A phenylalanine set in a loop is the most distinctive residue of the site examined here on 3-oxoacyl-[acyl-carrier-protein] reductase FabG, a fatty acid synthesis enzyme from Pseudomonadota. The binder is a 121-residue nanobody, numbered sequentially rather than by an antibody scheme. All structures and outcomes come from comparing computationally predicted interfaces, and none is measured.

Target sequence: MSGAQDFVGRVALITGGNGVIGSAVAAALRAEGATVVTADGAAAGSWQEADAASLAVQAVRLDVTDRQAIDGLVQRIAQRLAPVDLLVNVAGVVSFGDAETLAEAEWDRVIDINLKGSFLACQAVIPGMKRLKFGRILNIGSVVGKNAGNARPWIDVAEQQRAGNVAYGVSKAGVHVMTGFLAKELAAHGITVNAIAPGPIATPMTTDFPAQLRSLIPVGRMGTARDIVRAALFLGARDAGFITGEVLDVNGGMFCD

Starting nanobody: EVQLVESGGGVVQPGGSLRLSCAASGFTFGDYIMSWVRQAPGKGPEWVSWINPGSTQTFYADSVKGRFTISRDNSKNTLYLQMNSLRPEDTALYYCARDQNIEMLTWIDYSSQGTLVTVSS

Backbone model:
Amino acid sequence: MSGAQDFVGRVALITGGNGVIGSAVAAALRAEGATVVTADGAAAGSWQEADAASLAVQAVRLDVTDRQAIDGLVQRIAQRLAPVDLLVNVAGVVSFGDAETLAEAEWDRVIDINLKGSFLACQAVIPGMKRLKFGRILNIGSVVGKNAGNARPWIDVAEQQRAGNVAYGVSKAGVHVMTGFLAKELAAHGITVNAIAPGPIATPMTTDFPAQLRSLIPVGRMGTARDIVRAALFLGARDAGFITGEVLDVNGGMFCD
Amino acid sequence: EVQLVESGGGVVQPGGSLRLSCAASGFTFGDYIMSWVRQAPGKGPEWVSWINPGSTQTFYADSVKGRFTISRDNSKNTLYLQMNSLRPEDTALYYCARDQNIEMLTWIDYSSQGTLVTVSS
């Protein structure tokens, strides 16, 4: 119903575009007529830009913690295609281990990638979006940024030591808070800034999901990349301009706020 | 298909050393916490050690701390366990395992075979 025209002529940048969520969002936006540039730190090899089509089809290698690389990519997109009018920040890493033993270097790595990296990408696209008087920024958060981690009591100490997520949770909570600040600041320029807070999302590598854990998700299943895609297309649509500063829960009912 | 194949077990005298290897395939090895779990004859599984994707965090059961060292080589999709100062109590079938931790839901995948370590005089 909201139509195929919402994304025709749109230019999107997706960080973390080689991942399950990022690649699915990219494919869906392209199917809706958008030009999509995907960027990922894990991209195999480097791209060599031969023309705009290469930039819009192949994943660009990008370290989201490198301001100059992000700024350069955004400028190349604007020059070869058009200014980025949709940013989807998917890039991120997970963190494990209890708080007592978590290495400082691991804390720094997670904060730099998940939180600073998201912010740097936002900074890079804002000037172009202001010139367009239009923009959509979508940040991927997490249910862990809201509920502080494990949905059930720890079974034993070994599980707790493997499953702690304090650095990850803090980084995603920071993304949620940052979303609100940017939303208020940028609203007068026709730019919306929202987040999606996913619950557990299955990947092709997800093996048998234990029945006991399935009961922790009220809708009775893990989410899929398609569940995230639906939310992303909704929030990224041209006619979604009254929705800003939202942290949308897509978690099957695991956490309600 | 996820496959985990252990090797390096054998018979060793008390105080000896062994190095176990686990070759992984069918998934992006560098994205996962990897673990060693052991099962002694007539007993349930015992958690031995784990290592995070970046090798910046490791954890050991108290029974092996200071004697065992877990490591990984993500370029070779291989997990290792260096076992020193072996004791008869370390006799067990050793499995490598992939931890799945997806937004607060945790479970593990084991290999089906394991590698046997026997510490006897």

The first mutant, W50D, exchanges the binder's Trp50 for aspartate. The starting design cannot be placed reliably on FabG, so the tryptophan has no assignable partners. When W50D is introduced, predicted binding declines. The mutant cannot be placed either, and no contacts explain the loss.

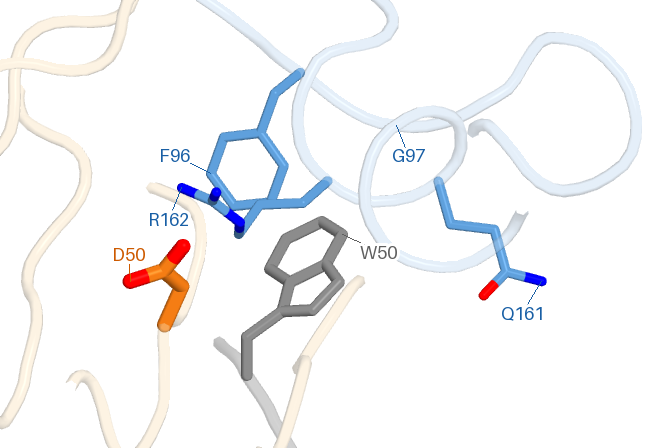
W50D is shown with the old side chain in gray, the new in orange, and target residues Phe96, Gly97, Gln161 and Arg162 in blue. These views use one predicted model apiece and draw its polar contacts as dashes; the description keeps to bonds found in a majority of the models.

F59N replaces the binder's Phe59, also without known partners, with a small amide. This mutant is predicted to underperform the starting design. Its placement remains uncertain, leaving the cause open.

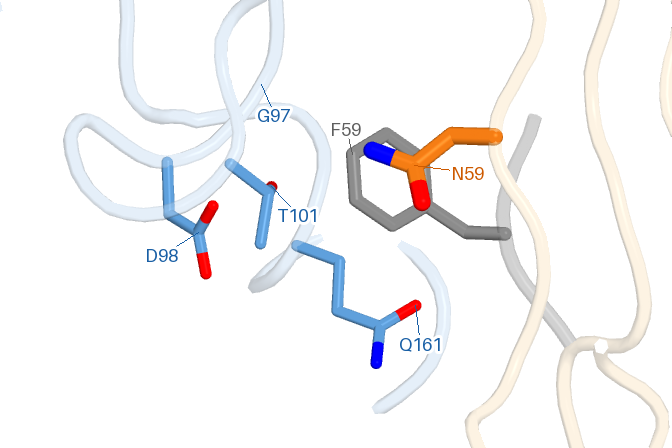
F59N is shown with target Gly97, Asp98, Thr101 and Gln161.

N101Y puts tyrosine in the binder's third hypervariable loop (CDR3), where the contacts of Asn101 are likewise undefined. With N101Y installed, the nanobody is expected to be a superior binder, and it becomes the best design so far. A defined complex emerges, with Tyr101 against target Val94 and Phe96. The ring probably anchors the loop by covering these nonpolar side chains.

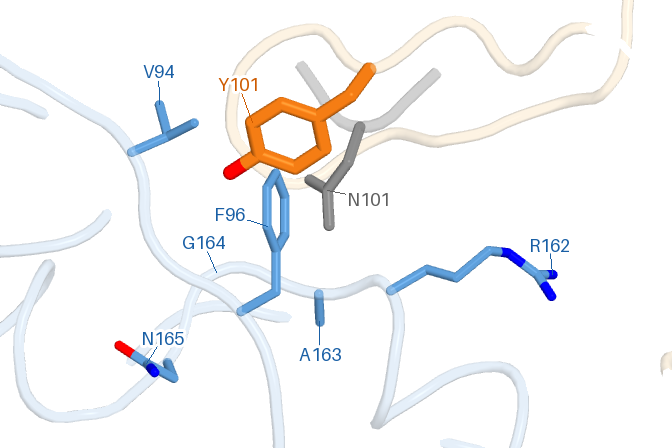
N101Y is shown with target Val94, Phe96, Arg162 and Asn165.

T106Q lengthens the binder's Thr106, which rests against target Arg162. The mutant is predicted to bind about on par with the best design so far, and threonine stays. Gln106 only grazes target Ala163 and Leu213, while binder Trp47 and Phe59 now meet Arg162, perhaps compensating.

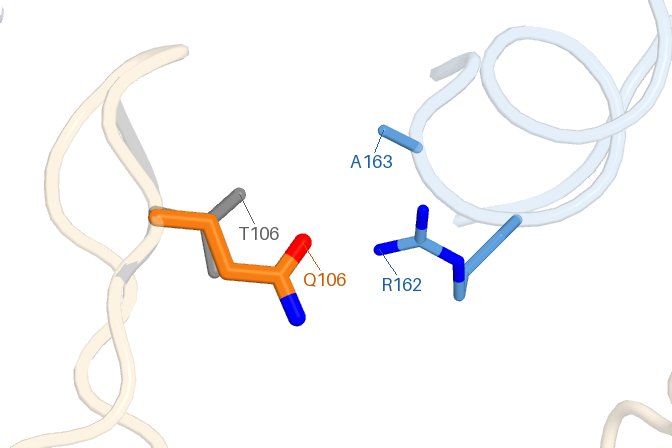
T106Q is shown with target Arg162 and Ala163.

W50D is next applied to the N101Y design, in which the binder's Trp50 lies against target Phe96 and Arg162. Predicted affinity goes down sharply, and no reliable complex remains. Although aspartate could in principle pair with arginine, the broad indole ring seems better suited to covering both target side chains.

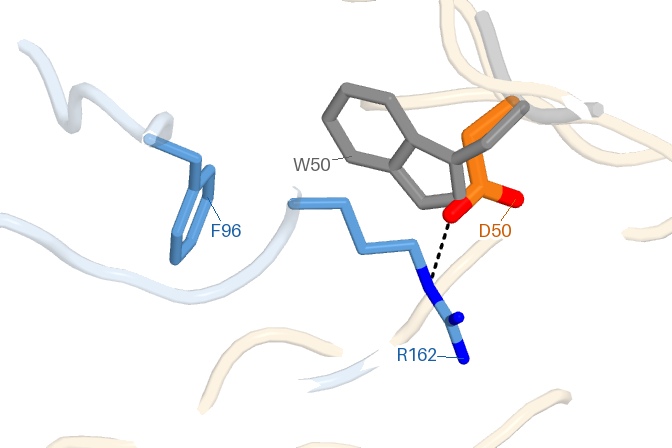
W50D is shown with target Phe96 and Arg162.

L105E places a charge at the binder's Leu105, which nestles among target Pro200, Phe209 and Leu213. The computed verdict is a severely impaired binder with no settled position on FabG. A likely reason is the cost of stripping water from a carboxylate in such a hydrophobic patch.

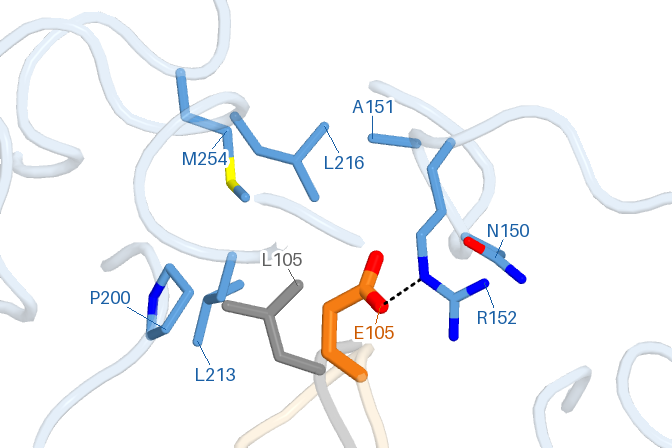
L105E is shown with target Arg152, Pro200, Leu213 and Leu216.

G26D/N52I/Q57F/M104G changes four binder residues. Gly26 and Asn52 have no consistent partners. Gln57 touches target Phe96 and Glu106 and hydrogen bonds to the Phe96 backbone, while Met104 lies against target Val144, Gly149 and Met254. When these substitutions enter the best design so far, modelled binding improves, and all four are carried forward.

Ile52 now meets target Phe96, and Phe57 covers Phe96 and Gly97. Gly104 merely brushes the target, and Asp26 stays unengaged. Binder Trp47 and Phe59 shift onto target Arg162, and Tyr101 gains a hydrogen bond to target Asn165. A more hydrophobic enclosure for Phe96 may explain the gain, but no single substitution can be credited.

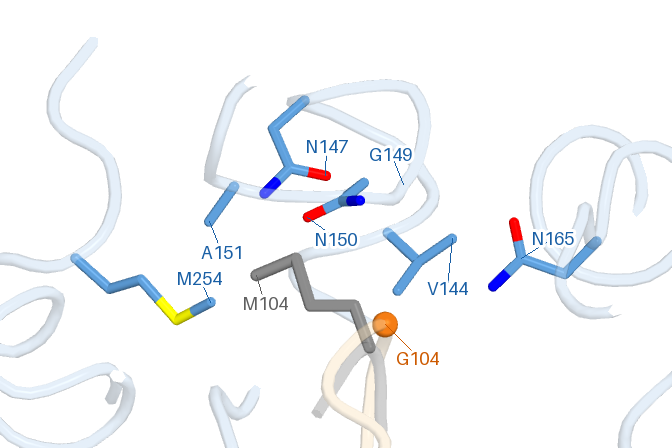
M104G is shown with target Val144, Gly149, Asn150, Asn165 and Met254.

Y101N reverts the binder's Tyr101, which contacts target Val94 and Phe96 and bonds to Asn165. The mutant is predicted to fall short of the best design so far. Asn101 still touches Phe96 and hydrogen bonds to the backbone of target Arg162, which also forms a salt bridge with binder Asp99. However, binder Tyr32, Phe57 and Phe59 lose target Met205, Phe96 and Arg162, respectively. The new contacts apparently fail to replace the aromatic packing.

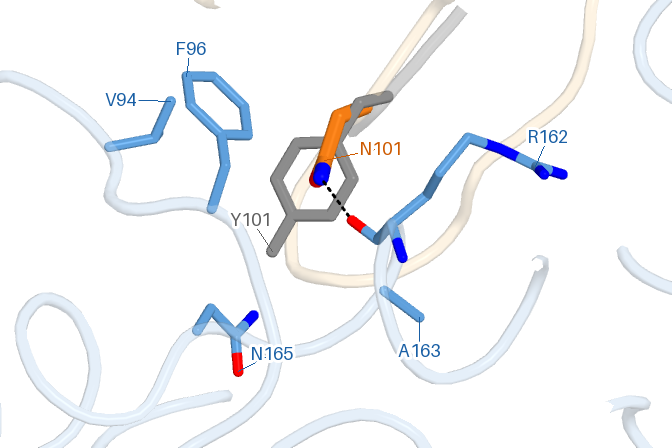
Y101N is shown with target Val94, Phe96, Arg162 and Asn165.

Y32V/I33L/F59M/E103R spans the binding face. Binder Tyr32 touches target Met205, Ile33 touches Phe96, and Phe59 touches Gln161 and Arg162, while binder Glu103 hydrogen bonds to target Ser142 and Tyr168. With this set installed, the nanobody is expected to be a far inferior binder, and it no longer docks reliably. Arginine cannot accept hydrogen bonds from those hydroxyls as glutamate can, although any of the four substitutions could contribute.

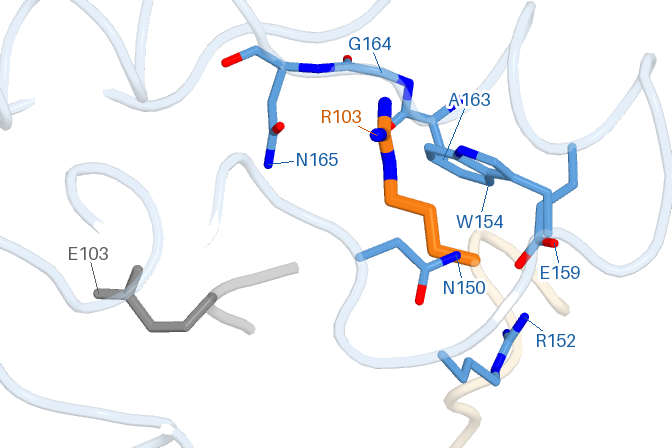
E103R, overlaid on the earlier design's pose, is shown with target Asn150, Arg152, Trp154 and Glu159.

G104F adds a ring at the binder's Gly104, which skims target Val144, Asn150 and Asn165. The mutant is predicted to bind much more weakly than the best design so far, and its placement becomes uncertain. Since flexible methionine fits here in an earlier design, the trouble may be rigid bulk rather than size alone.

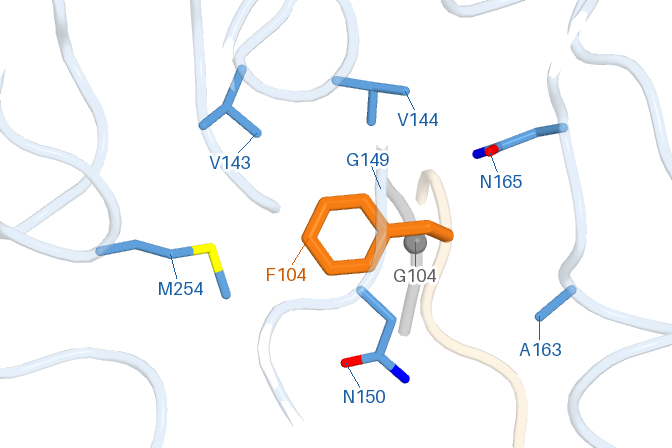
G104F is shown with target Val143, Val144, Asn150 and Asn165.

Y101I substitutes a branched aliphatic chain for the binder tyrosine that engages target Val94, Phe96 and Asn165. Predicted affinity drops steeply, leaving no dependable complex. Hydrophobicity alone seems insufficient, as isoleucine offers neither a flat ring nor the side-chain hydrogen bonding available to tyrosine and asparagine.

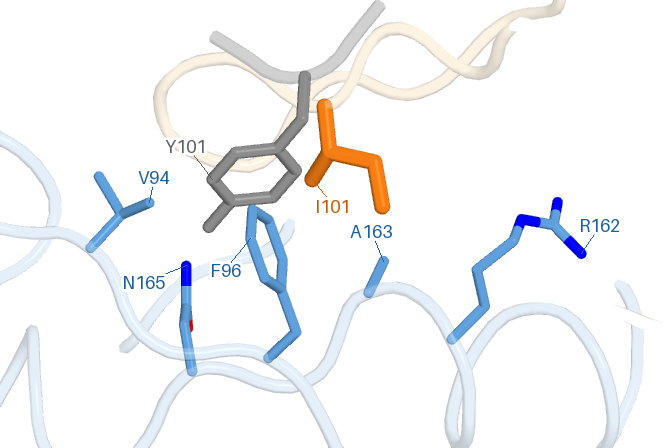
Y101I is shown with target Val94, Phe96, Ala163 and Asn165.

I108T alters the binder's Ile108, which has only glancing contact with target Asp208. The computed verdict is an improved binder, and the substitution is kept. Thr108 has no persistent partner, but neighbouring Asp109 now lies against Asp208. The benefit may be an indirect adjustment of the loop, which the contacts do not fully explain.

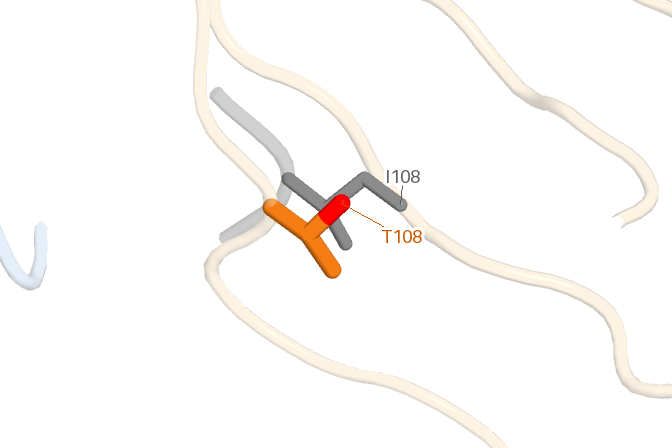
I108T is shown with no target residue near enough to draw.

G104E brings a carboxylate to the binder's Gly104, now in light contact with target Val144, Gly149 and Asn165. When it is introduced, predicted binding declines greatly. Glu104 hydrogen bonds to target Asn147 and meets Gly149, Asn150 and Met254, but binder Phe57 leaves target Phe96 and Gly97, and Phe59 leaves Arg162. Accommodating the charge plausibly disturbs more valuable packing elsewhere.

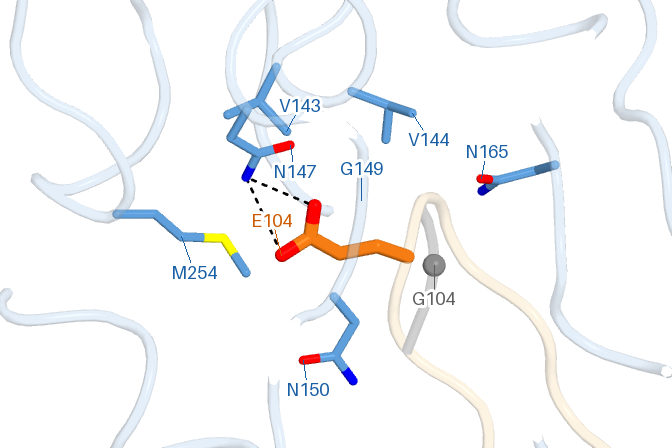
G104E is shown with target Asn147, Gly149, Asn150 and Met254.

Y101F/I102L/E103A/D109Y reworks CDR3. Tyr101 engages target Phe96, Ala163 and Asn165, and Ile102 rests on target Pro200, Thr206 and Met222. Glu103 hydrogen bonds to target Ser142 and Tyr168, and Asp109 to target Thr207. The mutant is predicted to underperform the best design so far by a wide margin.

The nanobody shifts, and the hydrogen bonds from positions 101, 103 and 109 vanish. Leu102 retains only Pro200, and binder Trp50 and Phe57 lose target Phe96. New salt bridges to target Asp208 and Arg162 seem unable to compensate, though the loss cannot be assigned to one substitution.

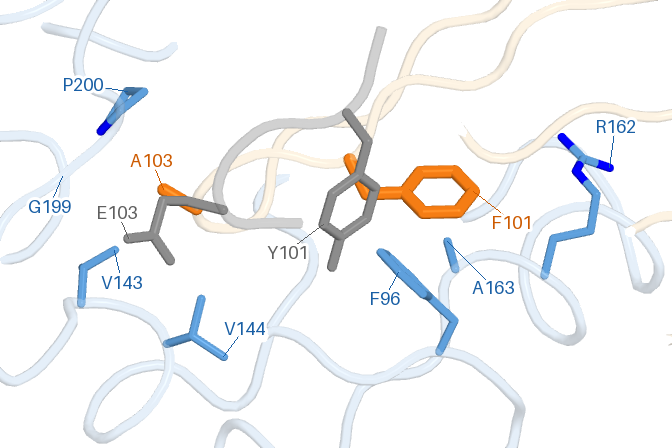
E103A and Y101F are shown with target Phe96, Arg162, Ala163, Gly199 and Pro200.

The best design overall is G26D/N52I/Q57F/N101Y/M104G/I108T. It is predicted to bind far better than the starting nanobody, with moderate confidence in the modelled interface.

Final sequence: EVQLVESGGGVVQPGGSLRLSCAASDFTFGDYIMSWVRQAPGKGPEWVSWIIPGSTFTFYADSVKGRFTISRDNSKNTLYLQMNSLRPEDTALYYCARDQYIEGLTWTDYSSQGTLVTVSS

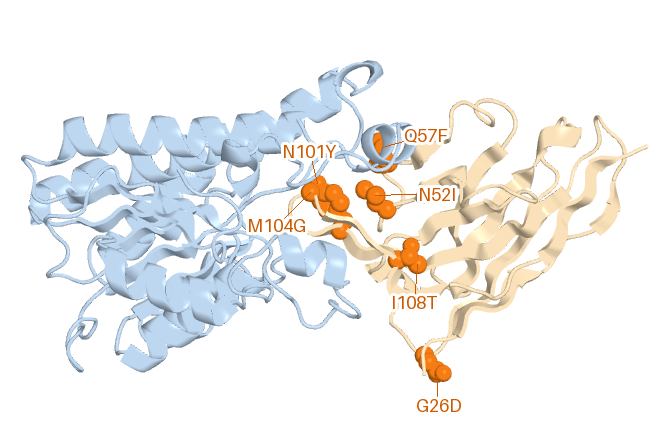
The final complex shows the target in pale blue, the binder in pale orange, and side chains that differ from the start as orange spheres.

The predictions favor a binder that surrounds target Phe96 and Arg162 with aromatic and nonpolar side chains. Support is most direct for binder Trp50 and for Tyr101, which also bonds to target Asn165. Binder Ile33, Trp47, Ile52, Phe57 and Phe59 complete this surface. The target patch of Pro200, Phe209 and Leu213 favors a hydrophobic residue such as the binder's Leu105, flanked by Ile102 and Trp107. A hydrogen bond acceptor at binder position 103 appears to suit target Ser142 and Tyr168, although Glu103 is never changed alone.

Elsewhere on the binder, the predictions favor glycine over phenylalanine or glutamate at 104 and threonine over isoleucine at 108, while 106 accepts threonine or glutamine. They argue against carboxylates at 50 and 105, against losing the ring at 101, and against polar contacts gained at the expense of packing around target Phe96.